# Editing a minibinder against a DUF4286 family protein

Our target is a DUF4286 family protein from Bacteroidales.

Target sequence: MIILNTSFHVHVSLDEHFKTWVRNVYIPEALASGKLASPRFAALLIEVQEDCVSYAVSFEAATAEDAVEWHDNIGARLRAILHQRFGEGVVFFTTYMENLSLK

Starting binder: SPERVRVEVGDEGSLPYQITELRVAIKMTGYMIEDLEEEEREAAERGDEEEAREVREMVEQLREARAELRARLAEVEARAAQ

In silico complex, binder last:
Amino acid sequence: MIILNTSFHVHVSLDEHFKTWVRNVYIPEALASGKLASPRFAALLIEVQEDCVSYAVSFEAATAEDAVEWHDNIGARLRAILHQRFGEGVVFFTTYMENLSLK
Amino acid sequence: SPERVRVEVGDEGSLPYQITELRVAIKMTGYMIEDLEEEEREAAERGDEEEAREVREMVEQLREARAELRARLAEVEARAAQ
Repeated sequence: MIILNTSFHVHVSLDEHFKTWVRNVYIPEALASGKLASPRFAALLIEVQEDCVSYAVSFEAATAEDAVEWHDNIGARLRAILHQRFGEGVVFFTTYMENLSLK
Repeated sequence: SPERVRVEVGDEGSLPYQITELRVAIKMTGYMIEDLEEEEREAAERGDEEEAREVREMVEQLREARAELRARLAEVEARAAQ
């Protein structure tokens, strides 16, 4: 089980438009692939960068191959849309992590 | 040894944009390390040696990823100063 997490750092002027896009486009399109499940959309409570709000959007994938394939295909298209709509007002990076069972 | 963590930071965009991405990723990786170090201590206190070892391996891989991001940041900063 792999956690695919993308951290977004969004200029405050774009915040509402970004959240709307994540809810209405990014997450639904990610789930439609069938490769990702268990969406989480959370705001970080710490200030990482001045004049920005930080978010984490994460999914679970069965394998690292599925997560990488999604990230490089559907994810790339969604990130291109993000760049076109929000420009340099949104900075992001991706982390892949093995999900460690708690029991 | 299995890869448990990978951090991907894009190399597209202007040099100032790349610098911002790298600085943010480095800072966030630091917070992840702190959180996992607490998880490791809690697992050890419960006597769950396997979980503690697995979490420690994740921490070590995050430290390696952060070192690579710091080296890359230095390279991009040098290019931006030219």

Every structure and every effect on binding here is a model's prediction, plausible we hope, but never measured.

## 1. E51F

We begin with E51F, and predicted affinity rises sharply. The binder's Glu51, on its second helix, has no steady partner, whereas phenylalanine rests against the target's Leu100. Covering that greasy side chain is the likely benefit. Elsewhere, binder Met28 picks up target Ile46, and binder Met58 picks up target Glu98. This candidate becomes the current lead.

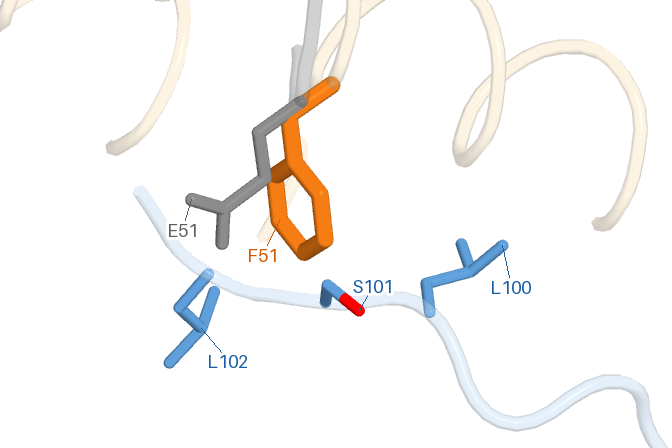
E51F near target Leu100, Ser101 and Leu102, with the old side chain gray, the new one orange and target residues blue. These views use one predicted model apiece and draw its polar contacts as dashes; the description keeps to bonds found in a majority of the models.

## 2. R6K

With R6K, predicted binding is essentially unchanged. Arg6 sits on the binder's strand, where it leans on the target's Tyr96 and hydrogen-bonds to it, backbone to backbone. Lysine does both, which suggests that arginine's particular tip adds little. We keep Arg6.

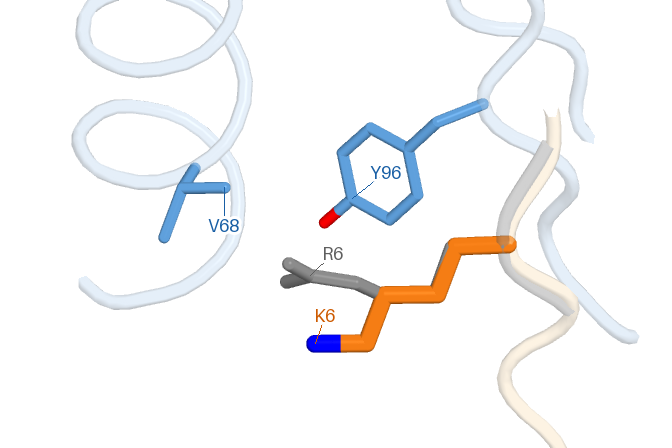
R6K beside target Val68 and Tyr96.

## 3. A25Y

Next is A25Y, which is far less likely to bind, by the model. The binder's Ala25, on the first helix, touches the target's Phe93. With tyrosine there, the model cannot place the binder reliably, so we have no new contacts to read. Presumably a space that suits a methyl group cannot take a ring. Alanine stays.

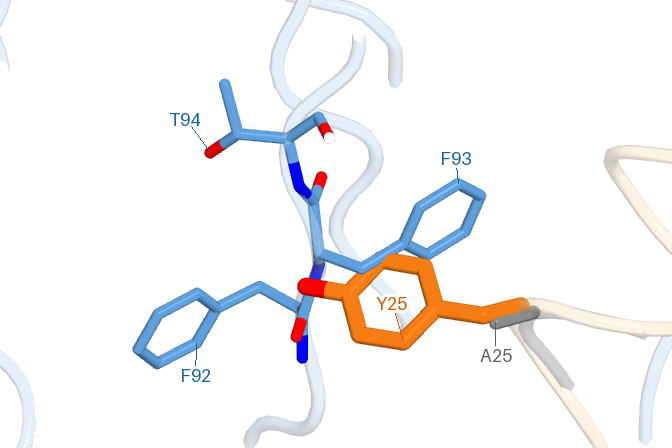
A25Y laid onto the current lead's pose, with target Phe92, Phe93 and Thr94.

## 4. Y17L+E21W

For Y17L+E21W, the predicted effect is strongly negative. On the binder's first helix, Tyr17 touches target His83, Glu88 and Val91 and hydrogen-bonds to the backbone of Val90. Binder Glu21 also meets target Val91. The candidate has no trustworthy pose. Leucine lacks tyrosine's hydroxyl, and tryptophan may be too bulky, but we cannot divide the blame. Neither edit is kept.

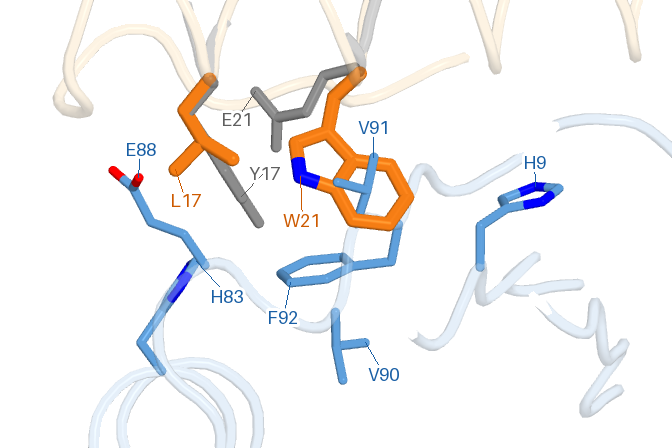
Y17L+E21W overlaid on the current lead's pose, with target His9, His83, Glu88, Val90, Val91 and Phe92.

## 5. K27F

Now K27F, and predicted affinity falls steeply. Lys27, on the binder's first helix, lies against the target's Val48 and hydrogen-bonds to its backbone. Phenylalanine preserves the contact but cannot make the bond, which may explain part of the loss. Binder Val9 also lets go of target Phe93, and binder Met58 of target Glu98. The current lead stands.

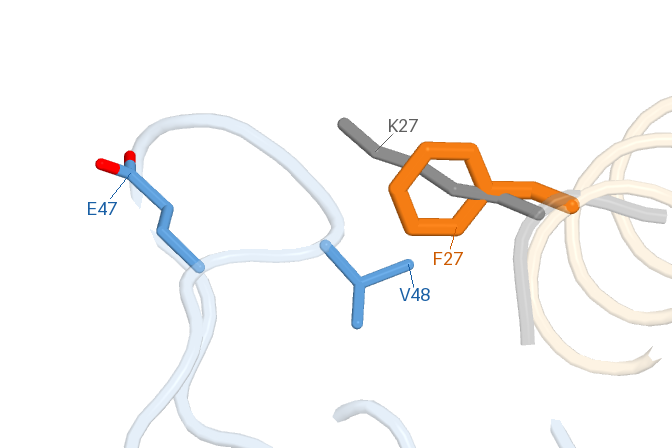
K27F next to target Glu47 and Val48.

## 6. M28V+L36F

With M28V+L36F, predicted binding is improved. Both edits sit on the binder's first helix. Met28 reaches target Leu44, Ile46 and Phe93, while the shorter valine retains only Phe93. Binder Leu36 has no consistent contact, while phenylalanine finds target Met97, and aromatic rings generally pair well with methionine. The new contact may outweigh those lost, or valine may simply fit better. We carry both edits into the current lead.

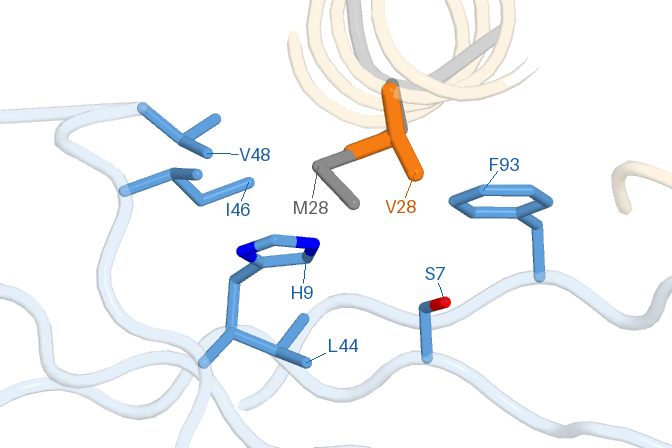
M28V among target Ser7, His9, Leu44, Ile46, Val48 and Phe93.

## 7. V5K+K27G

V5K+K27G leaves predicted binding greatly reduced. In the current lead, Val5 on the binder's strand touches target Met97. Binder Lys27 lies against target Val48, now hydrogen-bonding to the backbone of Glu47. After the edits, no dependable complex emerges. One puts charge at a nonpolar contact, and the other removes a side chain and may loosen the helix. Either could be responsible, and both are dropped.

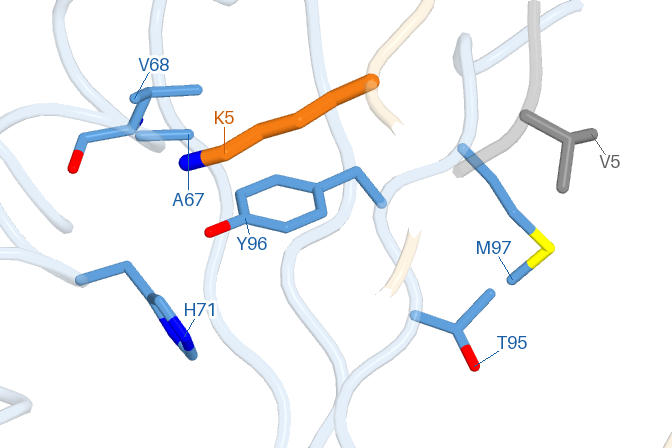
V5K laid onto the current lead's pose, with target Ala67, Val68, His71, Thr95, Tyr96 and Met97.

## 8. R4K

What about R4K? Predicted affinity falls. Arg4, in the loop before the binder's strand, rests against the target's Glu98, forming a backbone hydrogen bond and a salt bridge. Lysine retains all of this, so the local contacts don't explain the result. Farther off, binder Glu54 loses touch with target Leu100, which might contribute. We stay with arginine.

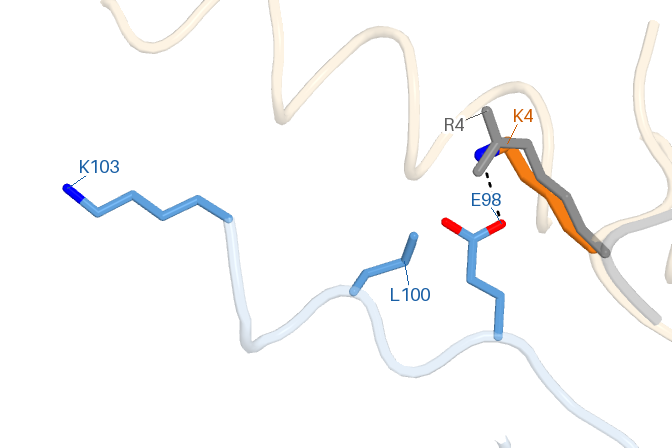
R4K with target Glu98, Leu100 and Lys103.

## 9. R4F+V28L

The candidate R4F+V28L is much less likely to bind, by the model. Beforehand, binder Arg4 pairs with target Glu98 and binder Val28 touches target Phe93. Afterward, the binder's placement is too uncertain to interpret. Phenylalanine cannot form a salt bridge, and leucine needs more room than valine, but their effects are entangled here. Neither goes forward.

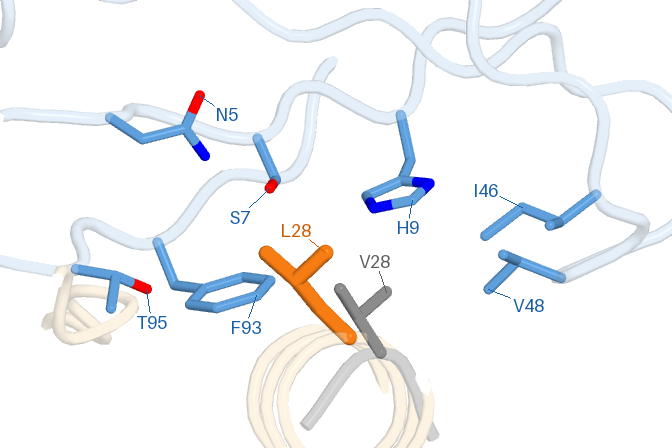
V28L overlaid on the current lead's pose, with target Asn5, Ser7, His9, Ile46, Val48, Phe93 and Thr95.

## 10. F51L

F51L leaves predicted affinity about level. The binder's Phe51 sits against the target's Leu100, whereas leucine only grazes it. So an aromatic ring seems dispensable here. Perhaps the earlier gain owes as much to replacing glutamate with something nonpolar as to close packing. The current lead keeps Phe51.

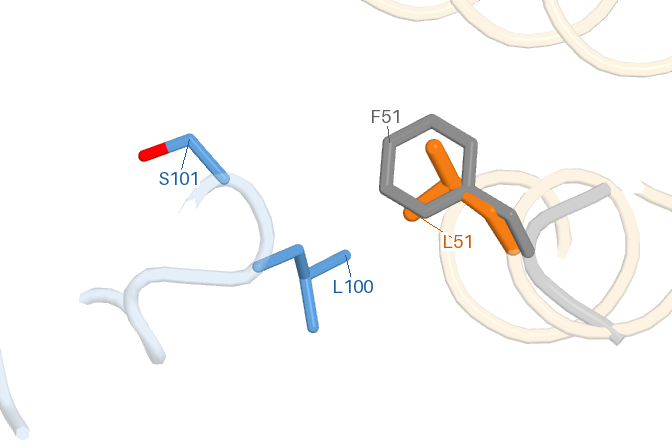
F51L beside target Leu100 and Ser101.

## 11. E21F

Moving to E21F, we see a large drop in predicted affinity. The binder's Glu21 touches the target's Val91, yet offering that valine a hydrophobic partner leaves the model without a convincing pose. Together with the earlier candidate carrying tryptophan here, this suggests that the site tolerates big aromatic groups poorly. The edit is set aside.

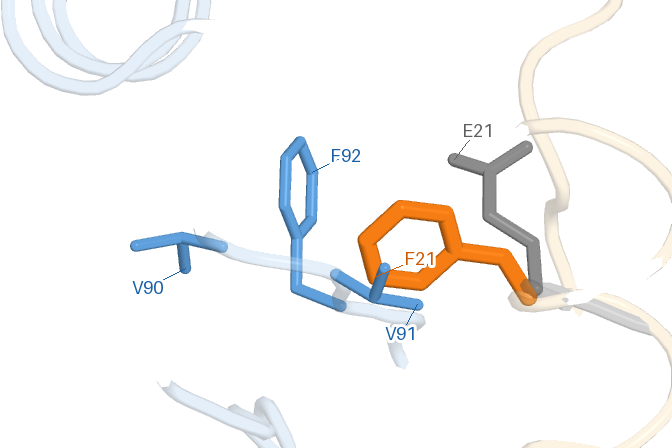
E21F laid onto the current lead's pose, with target Val90, Val91 and Phe92.

## 12. E21Q

At the same position, E21Q has a positive predicted effect. Glutamine keeps glutamate's contact with the target's Val91 and adds a hydrogen bond to the backbone of target Phe92. Notice that the size hardly changes, but a charged group becomes a neutral amide that can donate a hydrogen bond. That plausibly suits the target's strand better. Although binder Tyr17 loses contact with target His83, this candidate becomes the current lead.

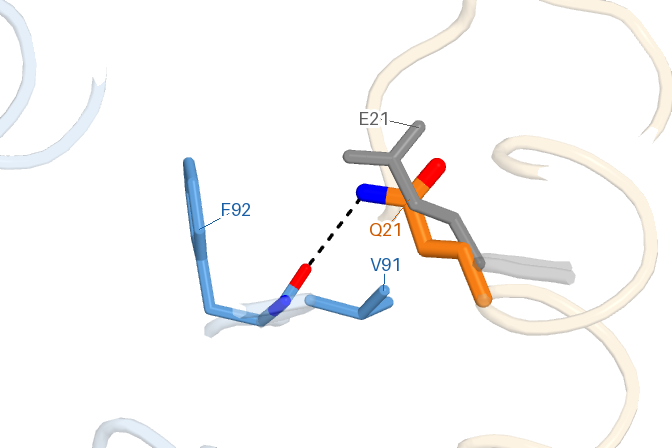
E21Q alongside target Val91 and Phe92.

## 13. A25F

With A25F, predicted binding is severely reduced. The binder's Ala25 still nestles against the target's Phe93, and phenylalanine in its place yields no reliable arrangement. Tyrosine behaves the same way, so its hydroxyl is probably not the problem. Both rings may simply be too big. We retain alanine.

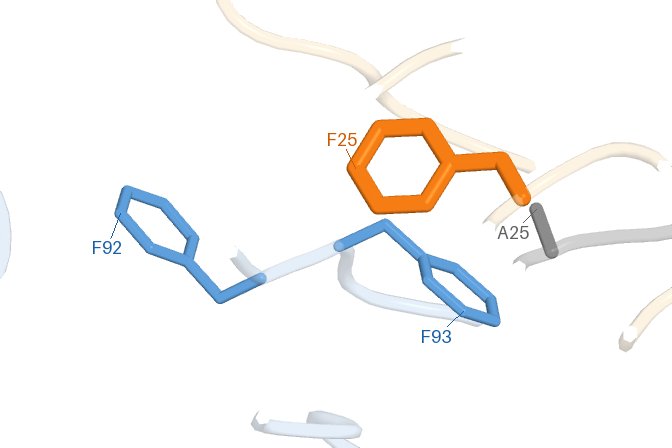
A25F near target Phe92 and Phe93.

## 14. V28L+M58F

For V28L+M58F, the predicted effect is negative. Where binder Val28 touches only target Phe93, leucine also reaches Leu44, Ile46 and Val48. On the binder's second helix, Met58 meets target Glu98 and Leu100, while phenylalanine meets Met97 and Leu100.

But look at the neighbors: binder Val5 and Phe36 both lose target Met97, and binder Glu54 loses target Leu100. The larger side chains may win their contacts at others' expense, though we cannot single out either edit. Both are discarded.

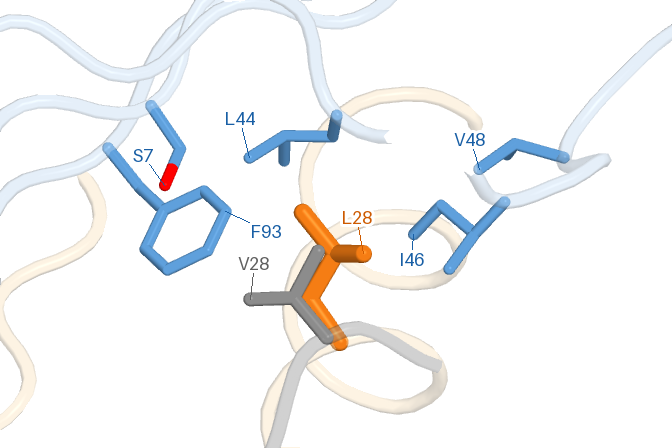
V28L among target Ser7, Leu44, Ile46, Val48 and Phe93.

## 15. A25D

A25D sends predicted affinity far down. In place of the contact between binder Ala25 and target Phe93, we get a complex the model cannot settle on. Aspartate is much smaller than the rings tried here, but it is still larger than alanine, and burying its charge would probably be costly. The current lead is unchanged.

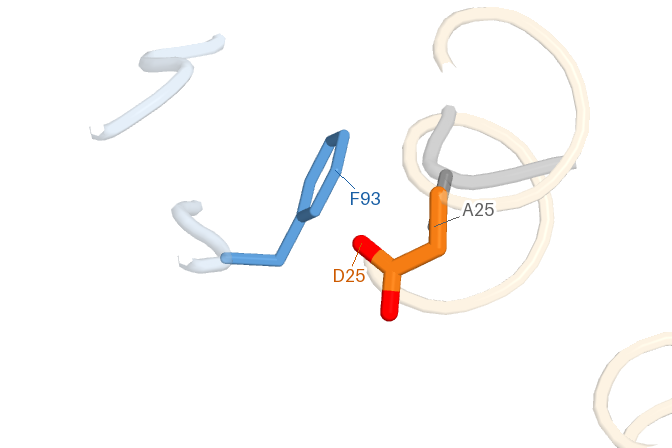
A25D overlaid on the current lead's pose, with target Phe93.

## 16. S14D+F51L

With S14D+F51L, the binder is less likely to bind, by the model. Ser14, in a binder loop, hydrogen-bonds to the target's Glu88 through both backbone and side chain. Aspartate loses those bonds and brings one negative charge close to another. Binder Leu51, like the phenylalanine it replaces, touches target Leu100. Since F51L alone makes little difference in an earlier lead, S14D is the likelier cause. We keep neither.

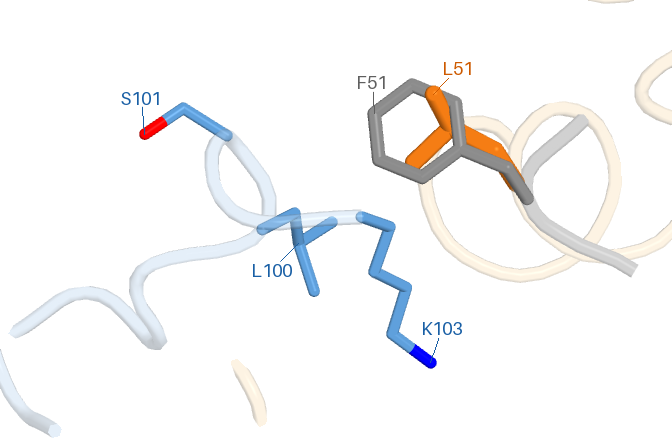
F51L with target Leu100, Ser101 and Lys103.

## What this target wants from a binder

The best design is candidate 12, which carries E21Q+M28V+L36F+E51F, and its predicted binding is greatly improved over the start.

Final sequence: SPERVRVEVGDEGSLPYQITQLRVAIKVTGYMIEDFEEEEREAAERGDEEFAREVREMVEQLREARAELRARLAEVEARAAQ

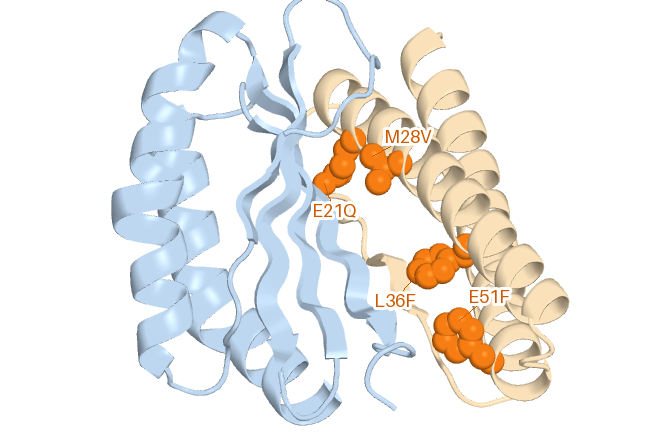
The whole final complex, with the target pale blue, the binder pale orange and the side chains changed from the start as orange spheres.

So what do the predictions favor? First, a binder strand that pairs with the target's. Binder Arg4, Arg6 and Glu8 make backbone hydrogen bonds to target Glu98, Tyr96 and Thr94, while binder Val5, Val7 and Val9 cover target Met97 and Phe93. Lysine serves about as well at position 6, but position 4 prefers arginine.

Second, they favor a closely fitted first helix. Binder position 25 appears to need something tiny and nonpolar against target Phe93, and position 21 does best with glutamine, which reaches the backbone of target Phe92. Lysine is preferred to phenylalanine at 27, beside target Val48. Binder Ser14 and Tyr17 meet target Glu88, though neither is tested alone.

Third, they favor nonpolar cover for target Leu100, from phenylalanine or leucine at binder position 51. Binder Phe36 on target Met97 and binder Val28 on target Phe93 are supported only as a pair.

The predictions argue against bulk or charge at binder position 25, aromatic rings at 21 and 27, and probably an acid at 14. They also caution against chasing extra contacts, since larger side chains can reach more of the target while predicted affinity falls.